The starting design is a 74-residue minibinder with two helices and a short tail, set against a NIPSNAP domain-containing protein from Bacteroidota.

Target sequence: MKTIYTLLMTVMAAATTFAQPIQCFFAISTESPREVMMATDKLMNSEFGKSFPASVALYQEAFNGEQAHTHTLGFTFEDAETMQKAWSMWFSSEEVMGWEKAINPISDNTGEWMTMPLVLEGDISKDQVFMRWAIDVTGDANMYMKEWTKFTEGAIERGMDMSSYGLSAVMAGVADNDMTHYVFIGAPDIPTMMGRMMTLQKDEEFAAFSARVGGIRTILHQDMLMSIRAWNVPE

Starting binder sequence: MEMSEEEEEEYKKKMMKSFENFEKRMELWIDEVKEDGGDDEDDKEIMKKMEKMMSEMEELMFFMLENYEVFLMF

Modelled complex:
């Protein structure tokens, strides 16, 4: 499984200069998700796992079209320096070696990428489902970020029921050749997500946002992440 | 952002396929727990969560099929 880490390792040094949160995602295809969850739970509840300086979550993929991955393991680091320390611990850990031996025979790596949240609002740990859009910002990326920020801040001011949401830049990895950004909206459950989508469907400011950015980005695909289990969640 | 009838139909097919794949994976997990006896409280909690999610996912799929445009406006 050393290939699962190859692209991510080449960019760690560059990432250490950032003072903002960083997320790493490892997409896998497995027909044994229970065994993956149990092995990961064993790792994260070990002394190594408890001391590991990152929030970790295992997600079930849904609505991801023809993409091969079935699950995603997500890591959230407070900043780049923390991430560098965390990966140093990870690659030298006997417990991680044991975890790798457990999951390598039952899973295939289908992608890995590192993102830098440009906007990250709300408490991700309180949401259980995340609708996510992979986008290719082909025009002015700063304009897309300004429009997303303007819309989401305006939505909160208008009293729209929102919890966690964000926009992240892809810093490294291979998930989609053209993907430059992700946006996401979280919800505590699926009925709440549906209600939020219904509200957006009728929101004139969302339609205006969509019209303004339509010429500077392409939506590549969407997926939904459903939290199976999380570890080291901040209080 | 505008879709032809062909693009719309392809989007809907991908959505239904994704739901079917999700359903199949959840059934495999449930079958695996049953083969192992299914007595672990952790297994029961996860299965309950997954069964609830599967039912809710079907409703979400129907919503997305009827209201797909909002999901393409981001």
């Amino acid at each position: 499984m050393k290939t699962i880490y190859t692209l991510l390792m080449t960019v760690m040094a560059a990432a250490t200069t950032f003072a903002q949160p960083i997320q790493c995602f490892f997409a896998i295809s497995t027909e044994s998700p229970r065994e993956v969850m149990m092995a990961t739970d064993k790792l994260m509840n070990s002394e190594f796992g408890k001391s590991f300086p990152a929030s970790v979550a295992l997600y079930q993929e849904a609505f991801n079209g023809e993409q091969a991955h079935t699950h995603t393991l997500g890591f959230t680091f407070e900043d780049a320096e923390t991430m560098q320390k965390a990966w140093s611990m990870w690659f030298s850990s006997e417990e991680v070696m044991g975890w790798e031996k457990a999951i390598n025979p039952i899973s295939d790596n289908t992608g890995e990428w590192m993102t830098m949240p440009l906007v990250l609002e709300g408490d991700i740990s309180k949401d259980q489902v995340f609708m996510r859009w992979a986008i290719d910002v082909t025009g002015d990326a700063n304009m897309y970020m300004k429009e997303w920020t303007k819309f989401t801040e305006g939505a909160i001011e208008r009293g729209m029921d929102m919890s966690s949401y964000g926009l992240s830049a892809v810093m490294a990895g291979v998930a989609d050749n053209d993907m430059t950004h992700y946006v996401f909206i979280g919800a505590p459950d699926i009925p709440t997500m549906m209600g939020r989508m219904m509200t957006l469907q009728k929101d004139e400011e969302f339609a205006a946002f969509s019209a303004r950015v339509g010429g500077i980005r392409t939506i590549l695909h969407q997926d939904m992440l459903m939290s199976i289990r999380a570890w080291n969640v901040p209080e | 952002m505008e879709m032809s009838e062909e693009e719309e139909e392809e989007y809907k097919k991908k959505m239904m396929k994704s739901f079917e794949n999700f359903e199949k994976r959840m059934e495999l997990w449930i079958d695996e727990v049953k083969e192992d006896g299914g007595d672990d409280e952790d297994d029961k909690e996860i299965m309950k969560k997954m069964e609830k999610m599967m039912s809710e996912m079907e409703e979400l799929m129907f919503f997305m099929l009827e209201n797909y445009e909002v999901f393409l406006m981001f």

The binder's first helix runs past the target's F63 loop and on to R34, which pairs with binder D36 and D43. The second helix lies across a methionine-rich surface that includes target M194, M224 and M226. At the far end, binder F71 and F74 settle among nonpolar side chains, including target M131 and W133.

All structures here, and all gains, losses and ties, come from computation rather than measurement. Each mutant is compared with the parent sequence, meaning the best design up to that point.

The binder with W29Y is predicted to underperform the parent sequence. In the first helix, W29 spreads its double ring over target P33, R34, M37 and I228. Tyrosine reaches only the first two, and binder K49 also loses its hydrogen bond to the target's I228 backbone. The smaller ring probably covers too little of this patch, so tryptophan stays.

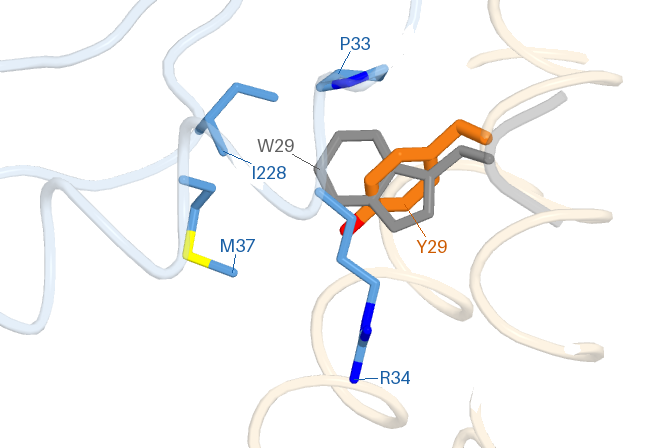
W29Y beside target P33, R34, M37 and I228, with the old side chain in gray, the new one in orange and target residues in blue. Here and below, any dashes link polar atoms that lie close in one sampled model; the discussion ignores those that don't recur across predictions.

The E56L change seems to hurt predicted binding badly. E56, in the second helix, rests against target I190 and P191. Leucine might look suited to such nonpolar neighbors, yet the mutant yields no reliable model of the complex. The original contacts do not explain the loss, and the edit is dropped.

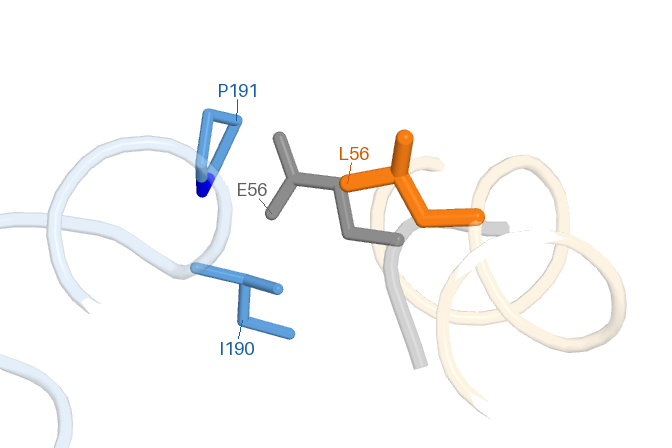
E56L with target I190 and P191.

Once F71I is made, the modelled interaction with the target is severely undermined. Near the end of the second helix, F71 lies against target M131, M197 and Q222, while its backbone hydrogen-bonds to W133. With isoleucine, the binder cannot be placed with confidence. A short, branched side chain may be unable to fill the space that the flat ring occupies, and F71 is retained.

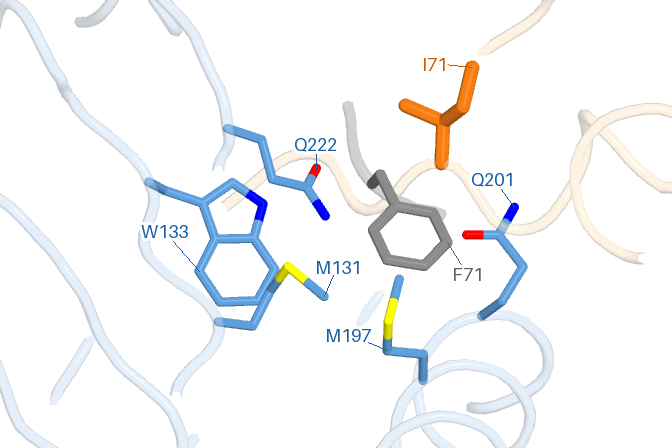
F71I with target M131, W133, M197, Q201 and Q222.

With L60F in place, the binder is predicted to bind the target better. In the second helix, L60 touches target F63, I190, M194 and M224. Phenylalanine keeps all of these and extends to M131 and M193. Flexible methionine side chains mold well around aromatic rings, and the gain likely comes from filling this hollow more completely. L60F becomes part of the parent sequence.

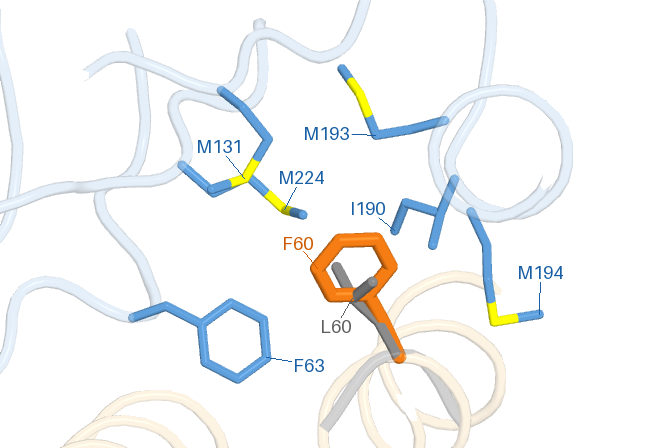
L60F with target F63, M131, I190, M193, M194 and M224.

Relative to the parent sequence, V33I weakens the computed association. Both valine and isoleucine lean on target R34 from the first helix, so the extra carbon finds no new partner. Neighboring binder E32 even gains hydrogen bonds to the backbone of target R34 and E35. These contacts leave the decline unexplained, and valine stays.

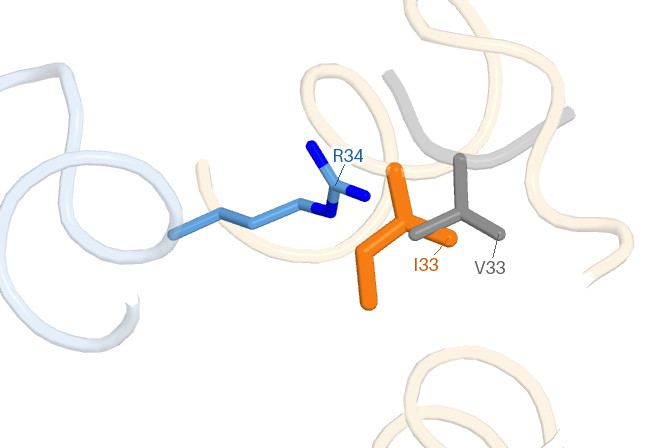
V33I with target R34.

The K49I mutant should, by prediction, bind less tightly than the parent sequence. From the second helix, K49 donates a hydrogen bond to the backbone of target S227. Isoleucine is shorter, has no side-chain donor and makes no lasting contact with the target. The site appears to call for a long side chain with a polar tip, so lysine is kept.

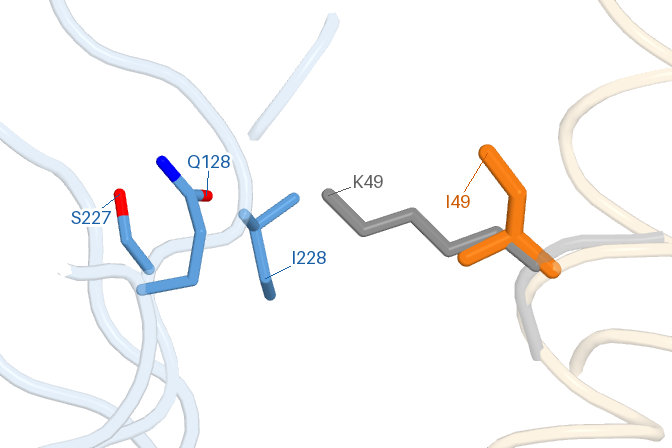
K49I with target Q128, S227 and I228.

The binder with K14M is expected to roughly match the parent sequence. In the first helix, K14 brushes target E66, whereas methionine touches the adjacent G65. Elsewhere, binder R25 gains a hydrogen bond to target N64, while binder S18 loses one to that residue's backbone. The lysine's charge appears to matter little, and the edit is not carried forward.

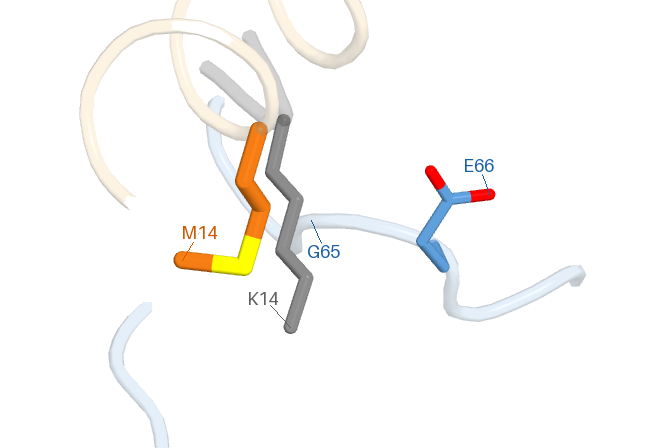
K14M with target G65 and E66.

The S18Q change seems to hurt in the prediction. S18 sits where the first helix meets the target loop, hydrogen-bonding to the backbones of F63 and N64 and to the N64 side chain. Glutamine touches target F63 and G65 but makes none of those bonds. Although it is polar too, its length probably carries the bonding groups past their partners. Serine remains.

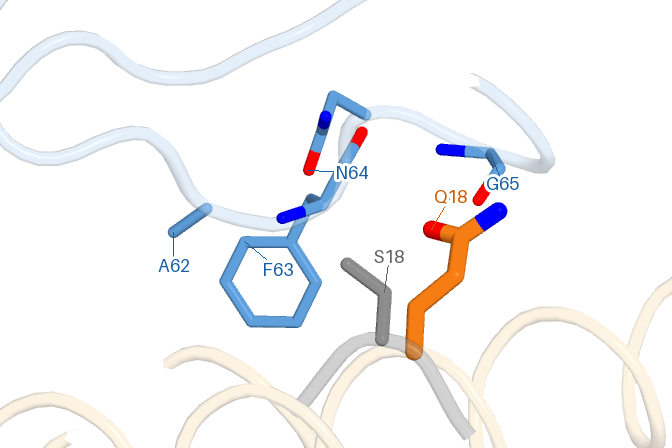
S18Q with target A62, F63, N64 and G65.

Once F74G is made, the predicted interaction is greatly weakened. F74, the binder's last residue, tucks its ring among target W133, W148, V183, I185, M197, L200 and F206, and its backbone hydrogen-bonds to Y144 and R217. Glycine keeps only the bond to R217. Emptying this hydrophobic pocket, and making the tail more flexible, probably removes a major anchor. The edit is set aside.

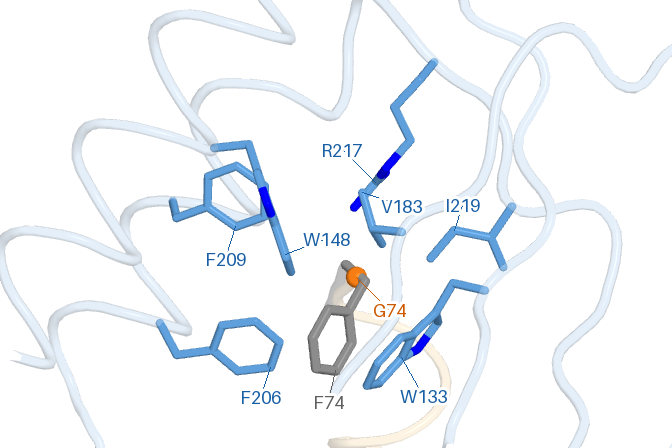
F74G with target W133, W148, V183, F206, F209, R217 and I219.

With F60I in place, the binder is expected to bind far worse. The mutant has no dependable bound structure, giving up the ring that spans target F63, M131, I190, M193, M194 and M224. Size alone cannot be the reason, because the equally large leucine fitted here at the start. Isoleucine branches next to the backbone, which may suit both the helix and the hollow poorly. F60 stays.

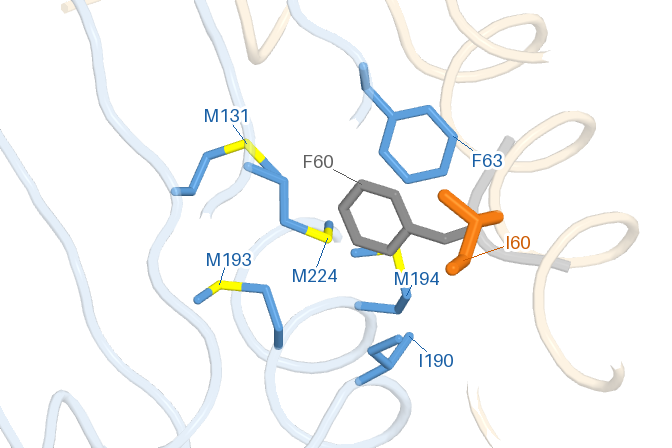
F60I with target F63, M131, I190, M193, M194 and M224.

Relative to the parent sequence, M53W strengthens the predicted association. In the second helix, M53 meets only target M226. Tryptophan holds that contact and adds I190, S227 and I228. Its broad ring plausibly covers largely nonpolar surface that methionine leaves unused. The parent sequence now carries L60F/M53W.

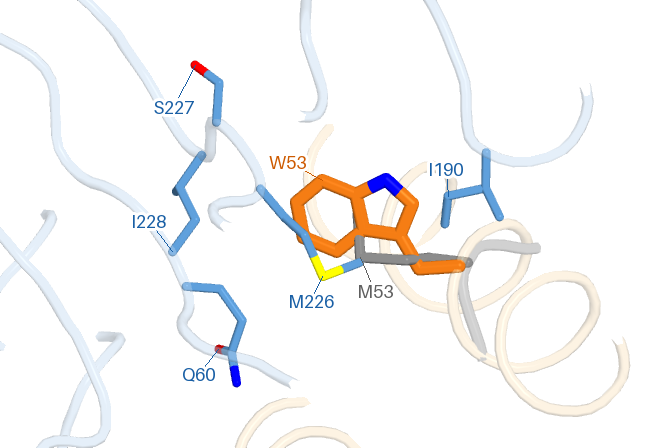
M53W with target Q60, I190, M226, S227 and I228.

The W29Y mutant, made on this new background, should again bind less tightly in the model than the parent sequence. Tyrosine keeps target P33 and R34 but lets go of M37 and I228. Binder W53 also touches target I228 in the parent, but evidently cannot substitute for the reach of W29. The edit is not kept.

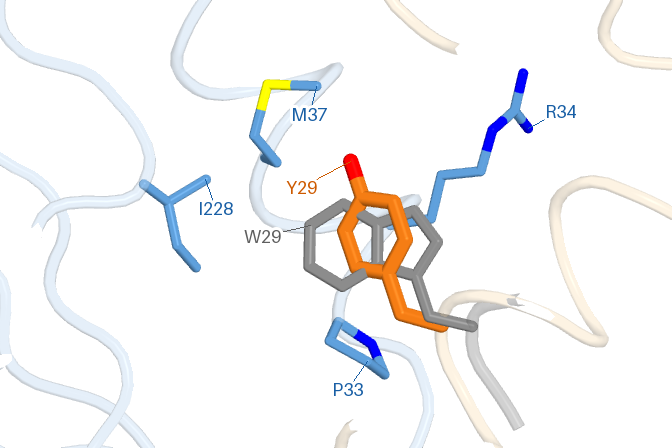
W29Y with target P33, R34, M37 and I228.

The binder with E56D is predicted to perform about as well as the parent sequence. Aspartate, though shorter, still lies against target I190 and P191. Since both acids work in the model and leucine does not, polarity or negative charge may matter more than length, although no charged target partner is evident. Glutamate is retained.

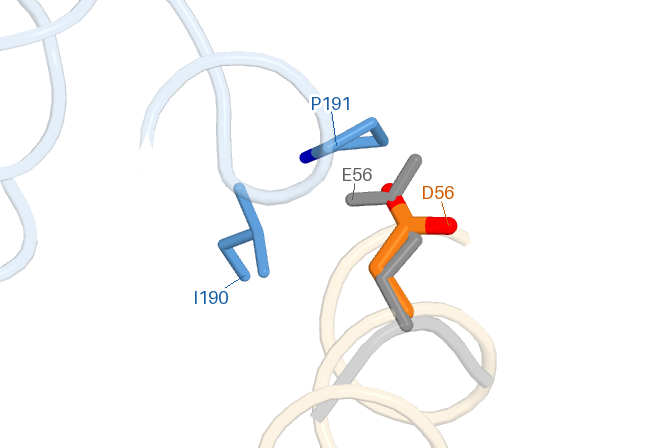
E56D with target I190 and P191.

The K49R change seems to do little to predicted binding. In the current parent, K49 hydrogen-bonds to the backbones of target S227 and I228, and arginine does the same, although binder W53 loses its contacts with those residues. Set beside K49I, this suggests that either long, basic hydrogen-bond donor will serve. The parent sequence is unchanged.

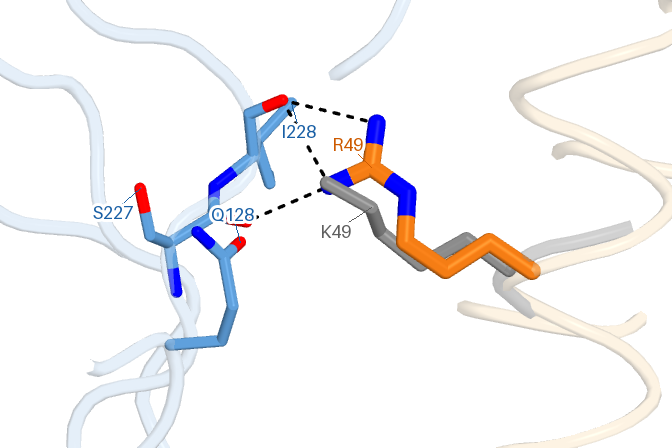
K49R with target Q128, S227 and I228.

Once F63Y is made in the binder, the computed interaction is sharply undermined. Binder F63, in the second helix, nestles against target M194, M197 and M198. Tyrosine keeps these contacts and adds a hydrogen bond to target Q201. On the first helix, however, Y11 loses its bond to target Q222, K14 leaves target E66, and S18 loses its bond to the target's F63 backbone, while other bonds form nearby. Accommodating the hydroxyl may shift the binder, though the contacts hardly account for so large a loss. Phenylalanine stays.

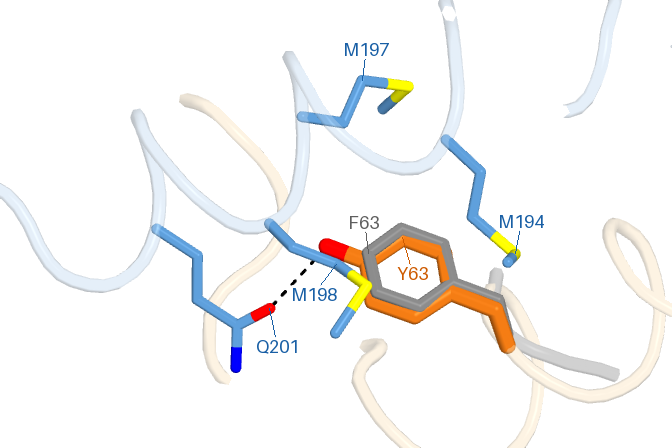
Binder F63Y with target M194, M197, M198 and Q201.

With E45R in place, the binder is expected to bind about as well as the parent sequence. E45, in the second helix, forms a salt bridge with target R229, and arginine replaces it with two nearby positive charges. That even this reversal is tolerated suggests the pairing contributes little, perhaps because water screens it. The edit is not adopted.

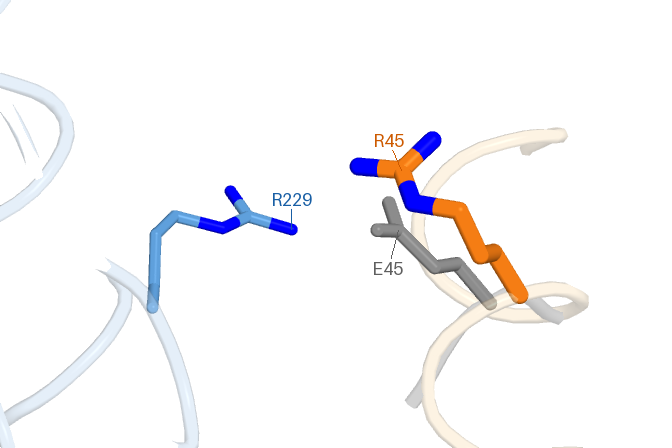
E45R with target R229.

The best design overall carries L60F/M53W and is predicted to bind far better than the starting design, with a confidently modelled interface.

Final binder sequence: MEMSEEEEEEYKKKMMKSFENFEKRMELWIDEVKEDGGDDEDDKEIMKKMEKWMSEMEEFMFFMLENYEVFLMF

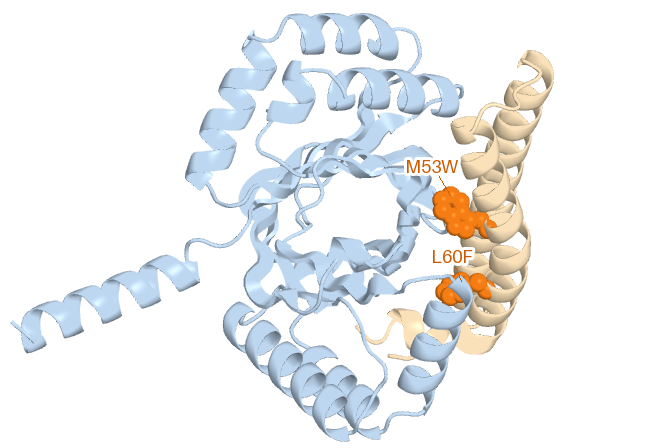
The final complex, with the target in pale blue, the binder in pale orange and the side chains that differ from the start as orange spheres.

Against this target, the predictions favor aromatic side chains that fill its nonpolar surfaces. Binder F60 suits the hollow lined by target M131, M193 and M194, and W53 suits the patch around target M226 and I228. Binder W29 covers target M37 and I228, F63 and F71 flank target M197, and F74 fills the pocket at target W133 and W148. Among the binder's polar positions, the predictions favor a small serine at 18, lysine or arginine at 49 for bonding to the target backbone, and an acid at 56. The charges at binder positions 14 and 45 appear negotiable.

The substitutions to avoid, by the same predictions, are isoleucine at binder positions 33, 49, 60 and 71, tyrosine at 29 and 63, glutamine at 18, leucine at 56 and glycine at 74. Added bulk is favored where it reaches new nonpolar surface, and an added hydrogen bond does not by itself make a better design.